Client: The target is an ATP-binding protein from Croceicoccus, possibly just one domain of it: MPSRSDPFIRVPANLEAVRDLAAWAQGACSDAGVADDIALELELALVEAATNIVVHAMPGDGNADAVGEITCTAHFTADAVRFTLNDDGAPAPAGTFTTATTPADPLAETGRGMAILQLCIDELEYSRANGRNRLELRRRLPAR

The starting nanobody, numbered sequentially along its chain, is: EVQLVESGGGLVQAGGSLRLSCVASGITIKKSVLAWYRQPPGNERDWVATILRDKTLYADSVKGRFTVSRDNAKNTLYLQMNSLEPEDTATYYCWDYFYDIWGQGTLVTVSS

The two are predicted to dock like this:
Amino acid sequence: MPSRSDPFIRVPANLEAVRDLAAWAQGACSDAGVADDIALELELALVEAATNIVVHAMPGDGNADAVGEITCTAHFTADAVRFTLNDDGAPAPAGTFTTATTPADPLAETGRGMAILQLCIDELEYSRANGRNRLELRRRLPAR
Amino acid sequence: EVQLVESGGGLVQAGGSLRLSCVASGITIKKSVLAWYRQPPGNERDWVATILRDKTLYADSVKGRFTVSRDNAKNTLYLQMNSLEPEDTATYYCWDYFYDIWGQGTLVTVSS
Repeated sequence: MPSRSDPFIRVPANLEAVRDLAAWAQGACSDAGVADDIALELELALVEAATNIVVHAMPGDGNADAVGEITCTAHFTADAVRFTLNDDGAPAPAGTFTTATTPADPLAETGRGMAILQLCIDELEYSRANGRNRLELRRRLPAR
Repeated sequence: EVQLVESGGGLVQAGGSLRLSCVASGITIKKSVLAWYRQPPGNERDWVATILRDKTLYADSVKGRFTVSRDNAKNTLYLQMNSLEPEDTATYYCWDYFYDIWGQGTLVTVSS
């Protein structure tokens, strides 16, 4: 098969545009030959990840448009995929992307989205540098 | 007209067991992402467990004590709760991800 460029999308940082990200992810998975049920799981993971970014990047009262866009790159190999999301919004609160197994305060980890992420992906990594948030989601795929 | 209806709550002694049911209509639970949440008195809803096809994930506070299962023929989601503690006292809700709907809840009270 010919080598492919890493798929890329830029969407506005709002909840409505998360649907565009979802559709793009499904198309990227389909083009990469990912089985439909796995592609659905990856789409769910991206929706939850992107929704968390939008919720935490948006100003509380909507006084300013501090974040313009979210970008996402997908990188497919023979046996894995990595989605990398970037934004220049506010830092995610501590614990936003930790697993539901975090023991410090179980009541503080009330996110339905983290359970979906943990069911759908193998590894999640959040970092902040130079005023930018970066979120990586990695999933092993069945060998061909 | 998607609906989720919880039942099976009640008063139980610490160390006891209960099984909650969530009967769905208007959706097929086999194809959905479903979850159990609970709301302790005076607190916000806390995640308990989520099921996606044959995968289930549990909050640490219930892992090993609670088990989620489905009966696709009855379109019903179950929560089996064992070794109940007073801290498990809450109104329990089932939730559907795709429709973003909640049931009305069923109250579980665990006495010491």

What is the site like?

Consultant: It is mostly helical, with acidic D37, E41 and E48, hydrophobic L40, L44, V47, A115, I116 and L119, and basic R112. All structures and binding changes here are predicted, not measured.

Client: How would binding shift with R53N and Y58S in the binder's CDR2?

Consultant: It would probably strengthen. The starting design has no reliable pose, whereas this one docks, with N53 hydrogen-bonding to target E41 and S58 grazing target T101. Either edit could be responsible, and both enter the baseline.

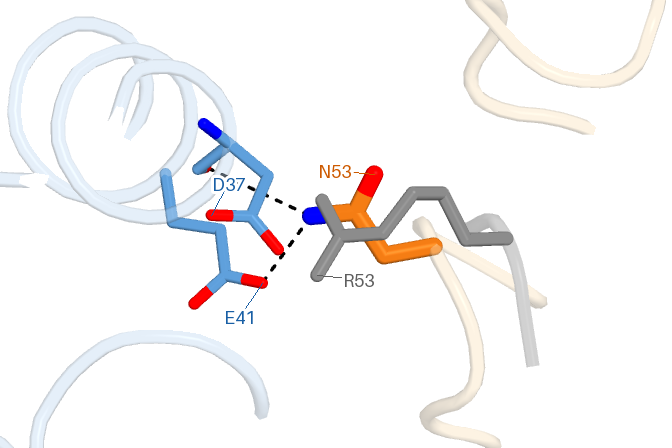
R53N near target D37 and E41, with the old side chain gray, the new one orange and target residues blue. The close-ups each come from a single predicted structure, whose polar contacts are dashed; the text goes by what most predictions agree on, which may be fewer bonds.

Client: Do L52Y and L57G in CDR2, with F98H in CDR3, make the binder less effective?

Consultant: Yes, less effective in the prediction. In the baseline, L52 packs against target E41 and C120, L57 against A115, Q118 and L119, and F98 against L44. The variant has no dependable pose, perhaps because all three hydrophobic contacts are disturbed at once.

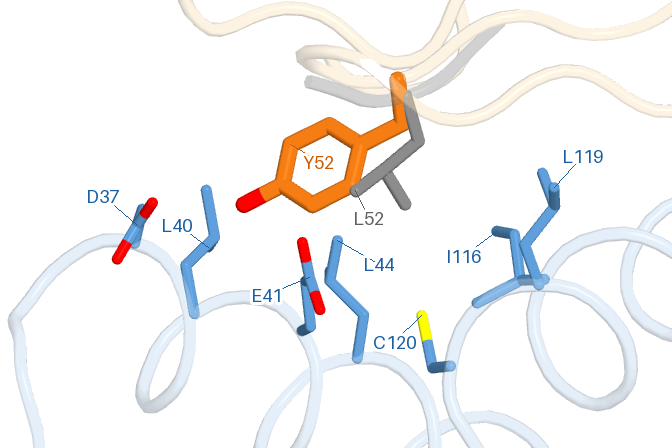
L52Y overlaid on the baseline pose, near target E41, L44 and C120.

Client: Tighter or looser after L57G and A59D in CDR2?

Consultant: Looser, as modelled, with no convincing placement. Glycine leaves no side chain to cover target A115 and L119, while aspartate adds charge where alanine only brushes target T102. Either might hurt.

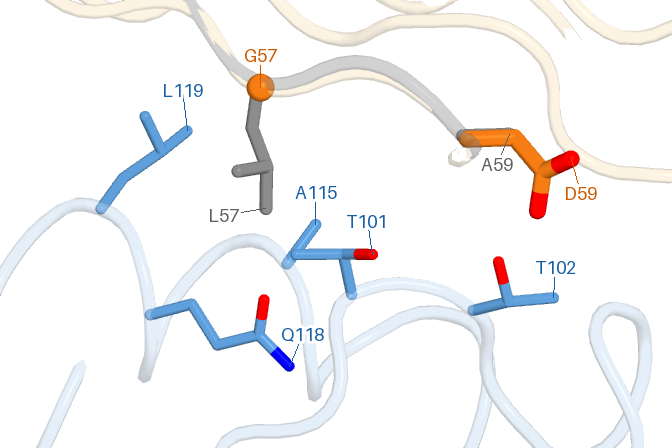
L57G and A59D overlaid on the baseline pose, near target T102, A115 and L119.

Client: Which binds more tightly, the baseline or a variant with V33W in CDR1 and N53S?

Consultant: The baseline is predicted to, by far, and the variant's position is uncertain. V33 lightly touches target L44, where tryptophan may not fit, and serine may be too short to keep N53's hydrogen bond to target E41.

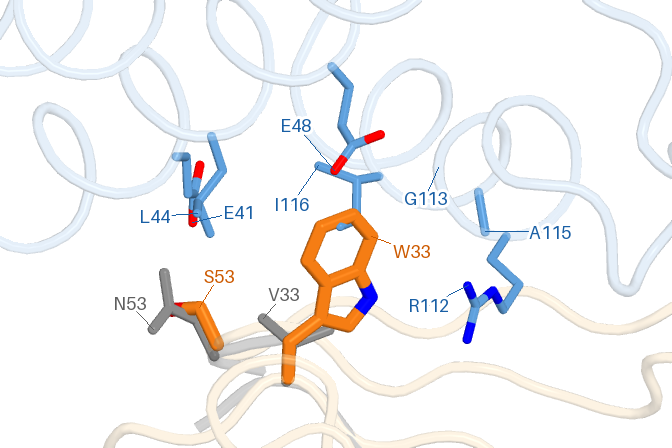
V33W and N53S overlaid on the baseline pose, near target E41, L44 and I116.

Client: Do K31Y in CDR1 and L52I strengthen or weaken binding?

Consultant: Neither; predicted binding stays about the same, though the pose shifts. Position 31 trades a faint contact with target L40 for packing on D36. Position 52 moves from target E41 and C120 to L44, which binder V33 now also packs against. The framework's Y37 leaves target P106 and L107, and joins W47 at target D105. Gains and losses seem to cancel, and the baseline stays.

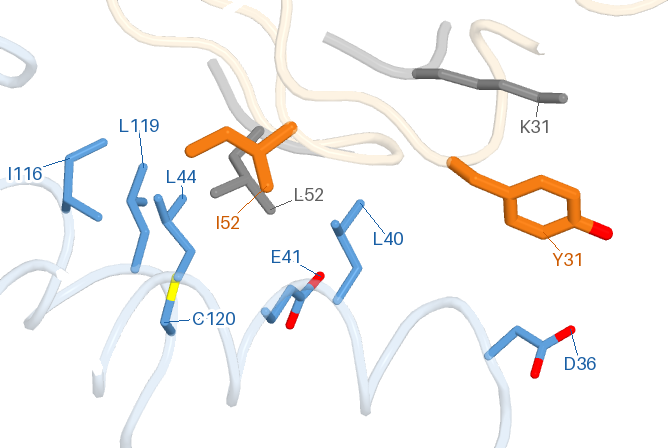
L52I and K31Y near target D36, L40 and L44.

Client: Any binding penalty from T50I and N53S in CDR2?

Consultant: Yes, a predicted penalty, and no settled pose. T50 rests against target A115 and L119, so isoleucine suits the chemistry but may be too bulky. N53S again puts the bond to target E41 at risk, so the blame cannot be assigned.

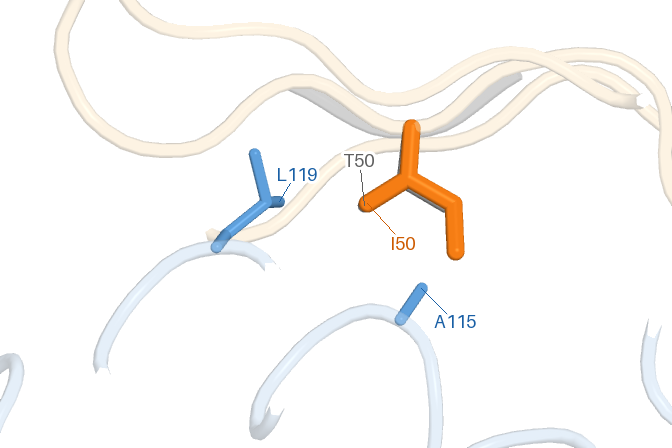
T50I overlaid on the baseline pose, near target A115 and L119.

Client: What happens to binding with L52W and F98L?

Consultant: It would likely weaken sharply, with no trustworthy pose. Tryptophan may crowd the space L52 occupies by target E41 and C120, as tyrosine may have. Leucine also removes the ring F98 lays against target L44.

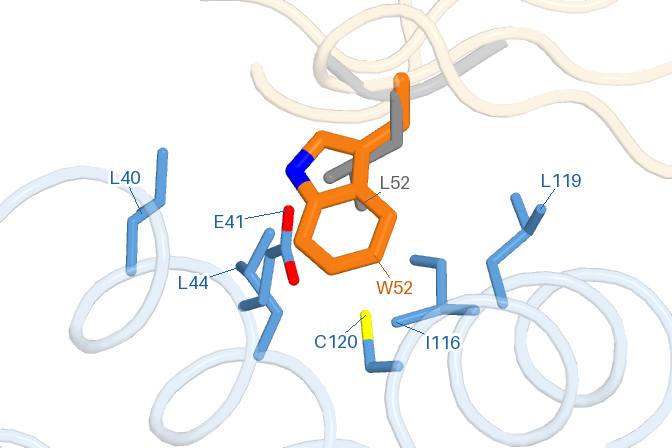
L52W overlaid on the baseline pose, near target E41, L44 and C120.

Client: Do L52V and L57A, with Y97F in CDR3, make the binder less effective?

Consultant: No, it is predicted to be far more effective. The pose shifts: V52 packs on target L40 and L44 instead of E41 and C120, and A57 keeps A115 and L119 while releasing Q118. F97 keeps target L44 and gains V47, giving up I116 and tyrosine's hydrogen bond to E48.

Elsewhere, binder V33 packs on target L40 and L44, and W47 on R112, while binder Y37 leaves P106 and L107. Smaller side chains may let the binder settle closer to the helices, though no edit is isolated. All three join the baseline.

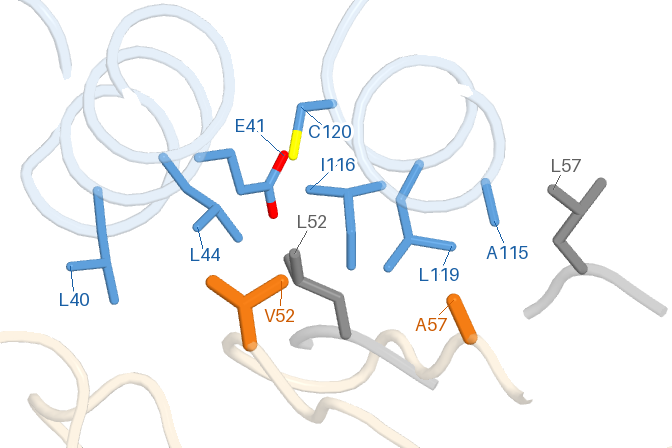
L52V and L57A near target L40, L44, A115 and L119.

Client: Tighter or looser with K31L, T50W and N53K?

Consultant: Much looser, by prediction, and without a credible pose. K31 only skims target L40, but T50 now packs on I116, and N53 hydrogen-bonds to E41 and the backbone of D37. Tryptophan may be too large, and lysine, despite the acidic neighbours, may not reproduce asparagine's geometry.

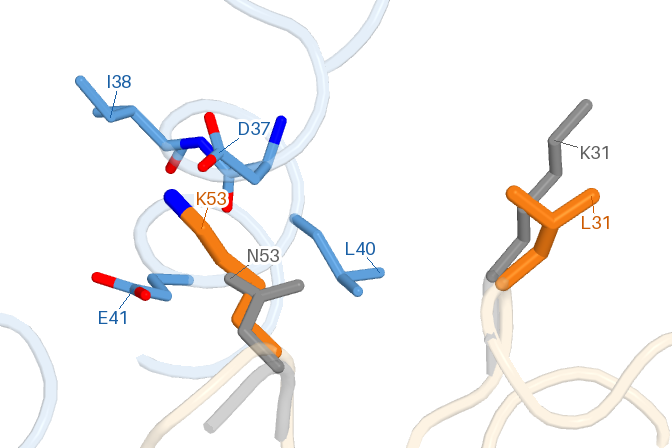
N53K and K31L overlaid on the baseline pose, near target D37, L40 and E41.

Client: Which binds better, the baseline or K55D in CDR2 with F98W and D100N in CDR3?

Consultant: The baseline, by a wide computed margin; the variant finds no clear pose. K55 forms a salt bridge with target E41 and hydrogen-bonds to the L119 backbone, despite nearby R139. Aspartate would probably repel E41. The other edits enlarge a ring packed on target L40 and E43 and remove a charge just reaching R19, so they may contribute.

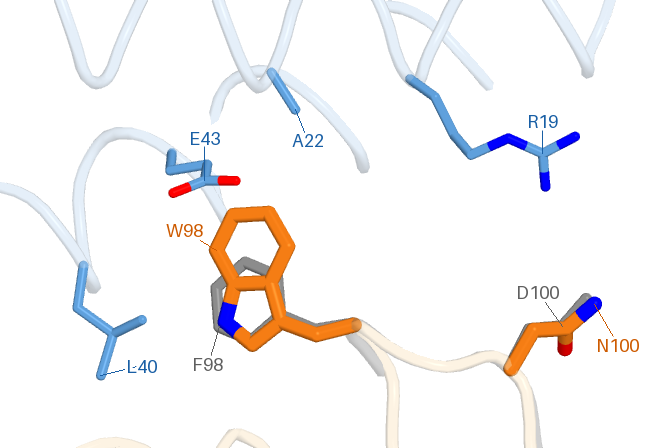
F98W and D100N overlaid on the baseline pose, near target R19, L40 and E43.

Client: Do T56I in CDR2 and Y99N in CDR3 strengthen or weaken binding?

Consultant: They are predicted to strengthen it, and both are carried forward. Position 56 grazes target L119 before and after, and 99 has no lasting target contact either way. The contacts do not explain the gain.

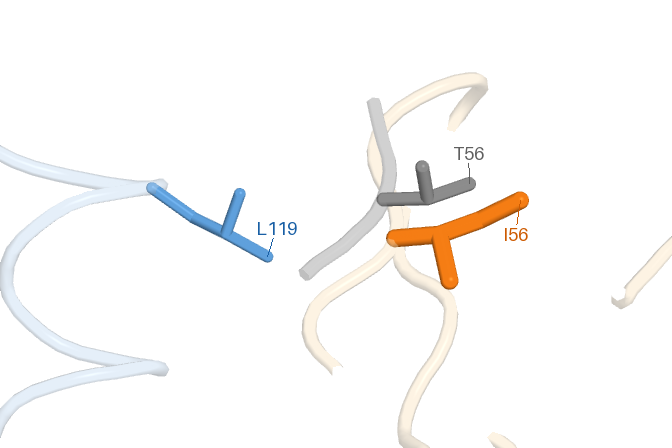
T56I beside target L119.

Client: Any penalty from V52S and K55L?

Consultant: Yes, a large predicted one, with docking unresolved. Serine puts a polar group where valine packs on target L40, E41 and L44. Leucine can supply neither K55's salt bridge nor its hydrogen bond. Both losses plausibly matter.

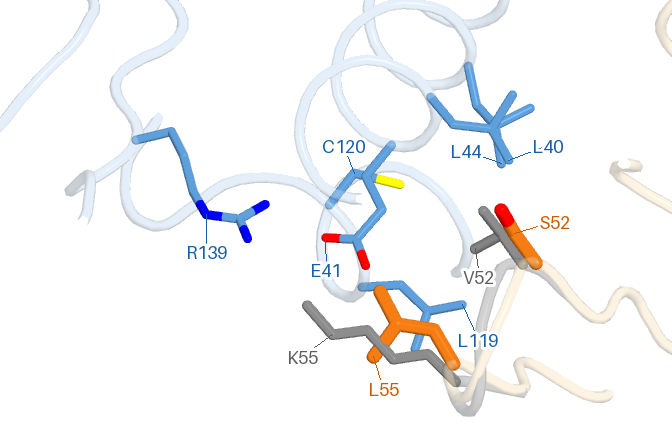
K55L and V52S overlaid on the baseline pose, near target E41, L44 and L119.

Client: How would binding respond to N53E and F98D?

Consultant: It would likely weaken greatly, and no firm pose emerges. Glutamate replaces a hydrogen-bond donor beside target D37 and E41, and aspartate replaces the ring against target L40 and E43. Charge repulsion is a reasonable inference at both places.

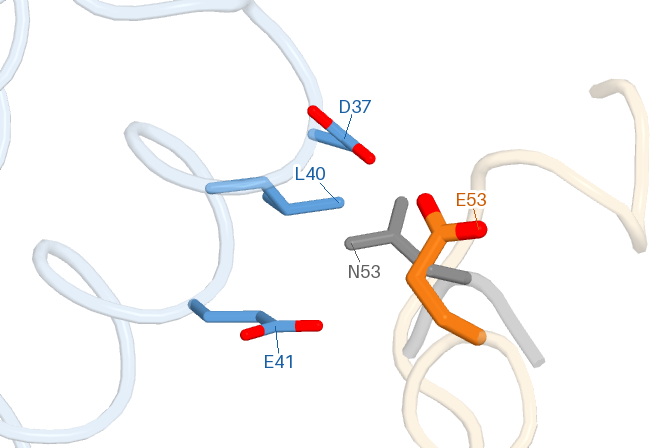
N53E overlaid on the baseline pose, near target D37, L40 and E41.

Client: Do N53T, A57T and F97I make the binder less effective?

Consultant: Yes, less effective as modelled. T53 keeps the hydrogen bond to target E41 and adds packing on L40, but loses the bond to the D37 backbone. T57 retains target L119 and swaps A115 for I116. I97 hardly reaches target L44 and loses V47, which binder F98 picks up. Binder D54 also approaches the like-charged target E41. Any of these changes could carry the cost.

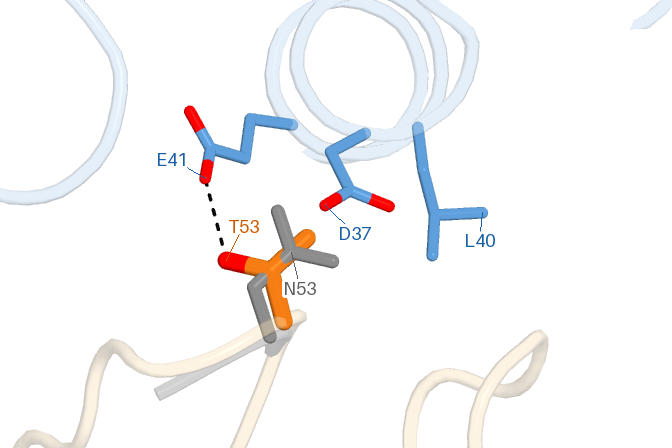
N53T near target D37, L40 and E41.

Client: Tighter or looser after K31I and T50A?

Consultant: Far looser, in the prediction. Position 31 still just brushes target L40, but A50 loses threonine's packing on I116. Binder V52 also loses target L40 and E41, and N53 its packing on E41. T50 may brace CDR2 against the helices, although K31I cannot be excluded.

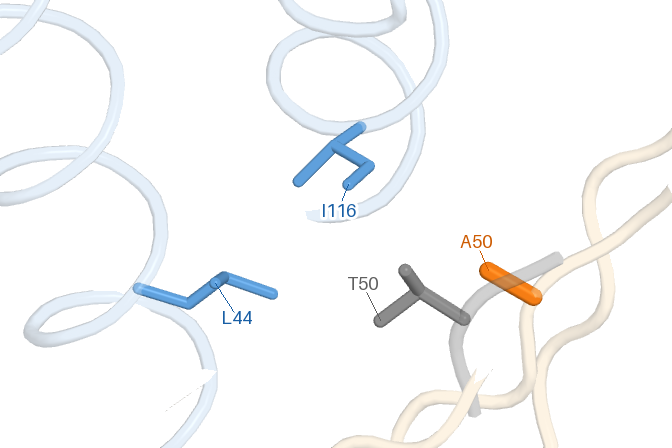
T50A near target L44 and I116.

Client: Which design is best overall?

Consultant: The baseline from trial 11, carrying L52V, R53N, T56I, L57A, Y58S, Y97F and Y99N. It has a confidently modelled interface and is predicted to bind far better than the start: EVQLVESGGGLVQAGGSLRLSCVASGITIKKSVLAWYRQPPGNERDWVATIVNDKIASADSVKGRFTVSRDNAKNTLYLQMNSLEPEDTATYYCWDFFNDIWGQGTLVTVSS

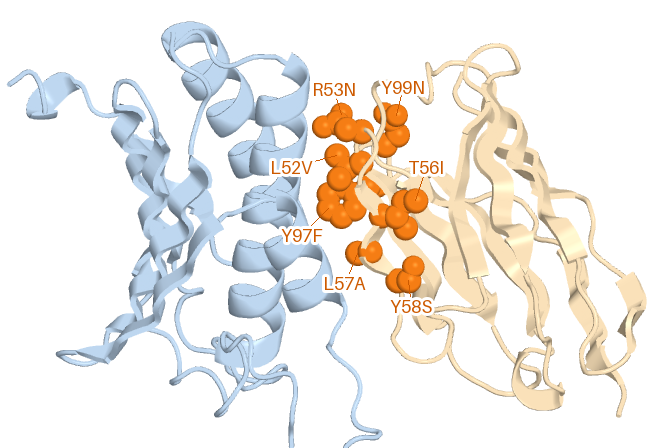
The final complex, with the target pale blue, the binder pale orange and side chains that differ from the start as orange spheres.

Client: What does this target want from a binder?

Consultant: The predictions favor compact side chains against its helices: binder V33 and V52 on target L40 and L44, T50 on I116, and A57 on A115 and L119. They favor phenylalanines at 97 and 98, covering target L44 and V47, and L40 and E43, respectively. Target E41 suits a neutral hydrogen-bond donor at binder 53 and a positive charge at 55. From the framework, Y37 hydrogen-bonds to target R112, W47 packs on R112 and A115, and D60 hydrogen-bonds to the T110 backbone, though no trial edits them.

The predictions disfavor large aromatics at binder 33, 50 and 52, acids at 53, 55 and 98, and trimming as far as alanine at 50, serine at 52 or glycine at 57. Every trial combines edits, so these preferences remain inferences.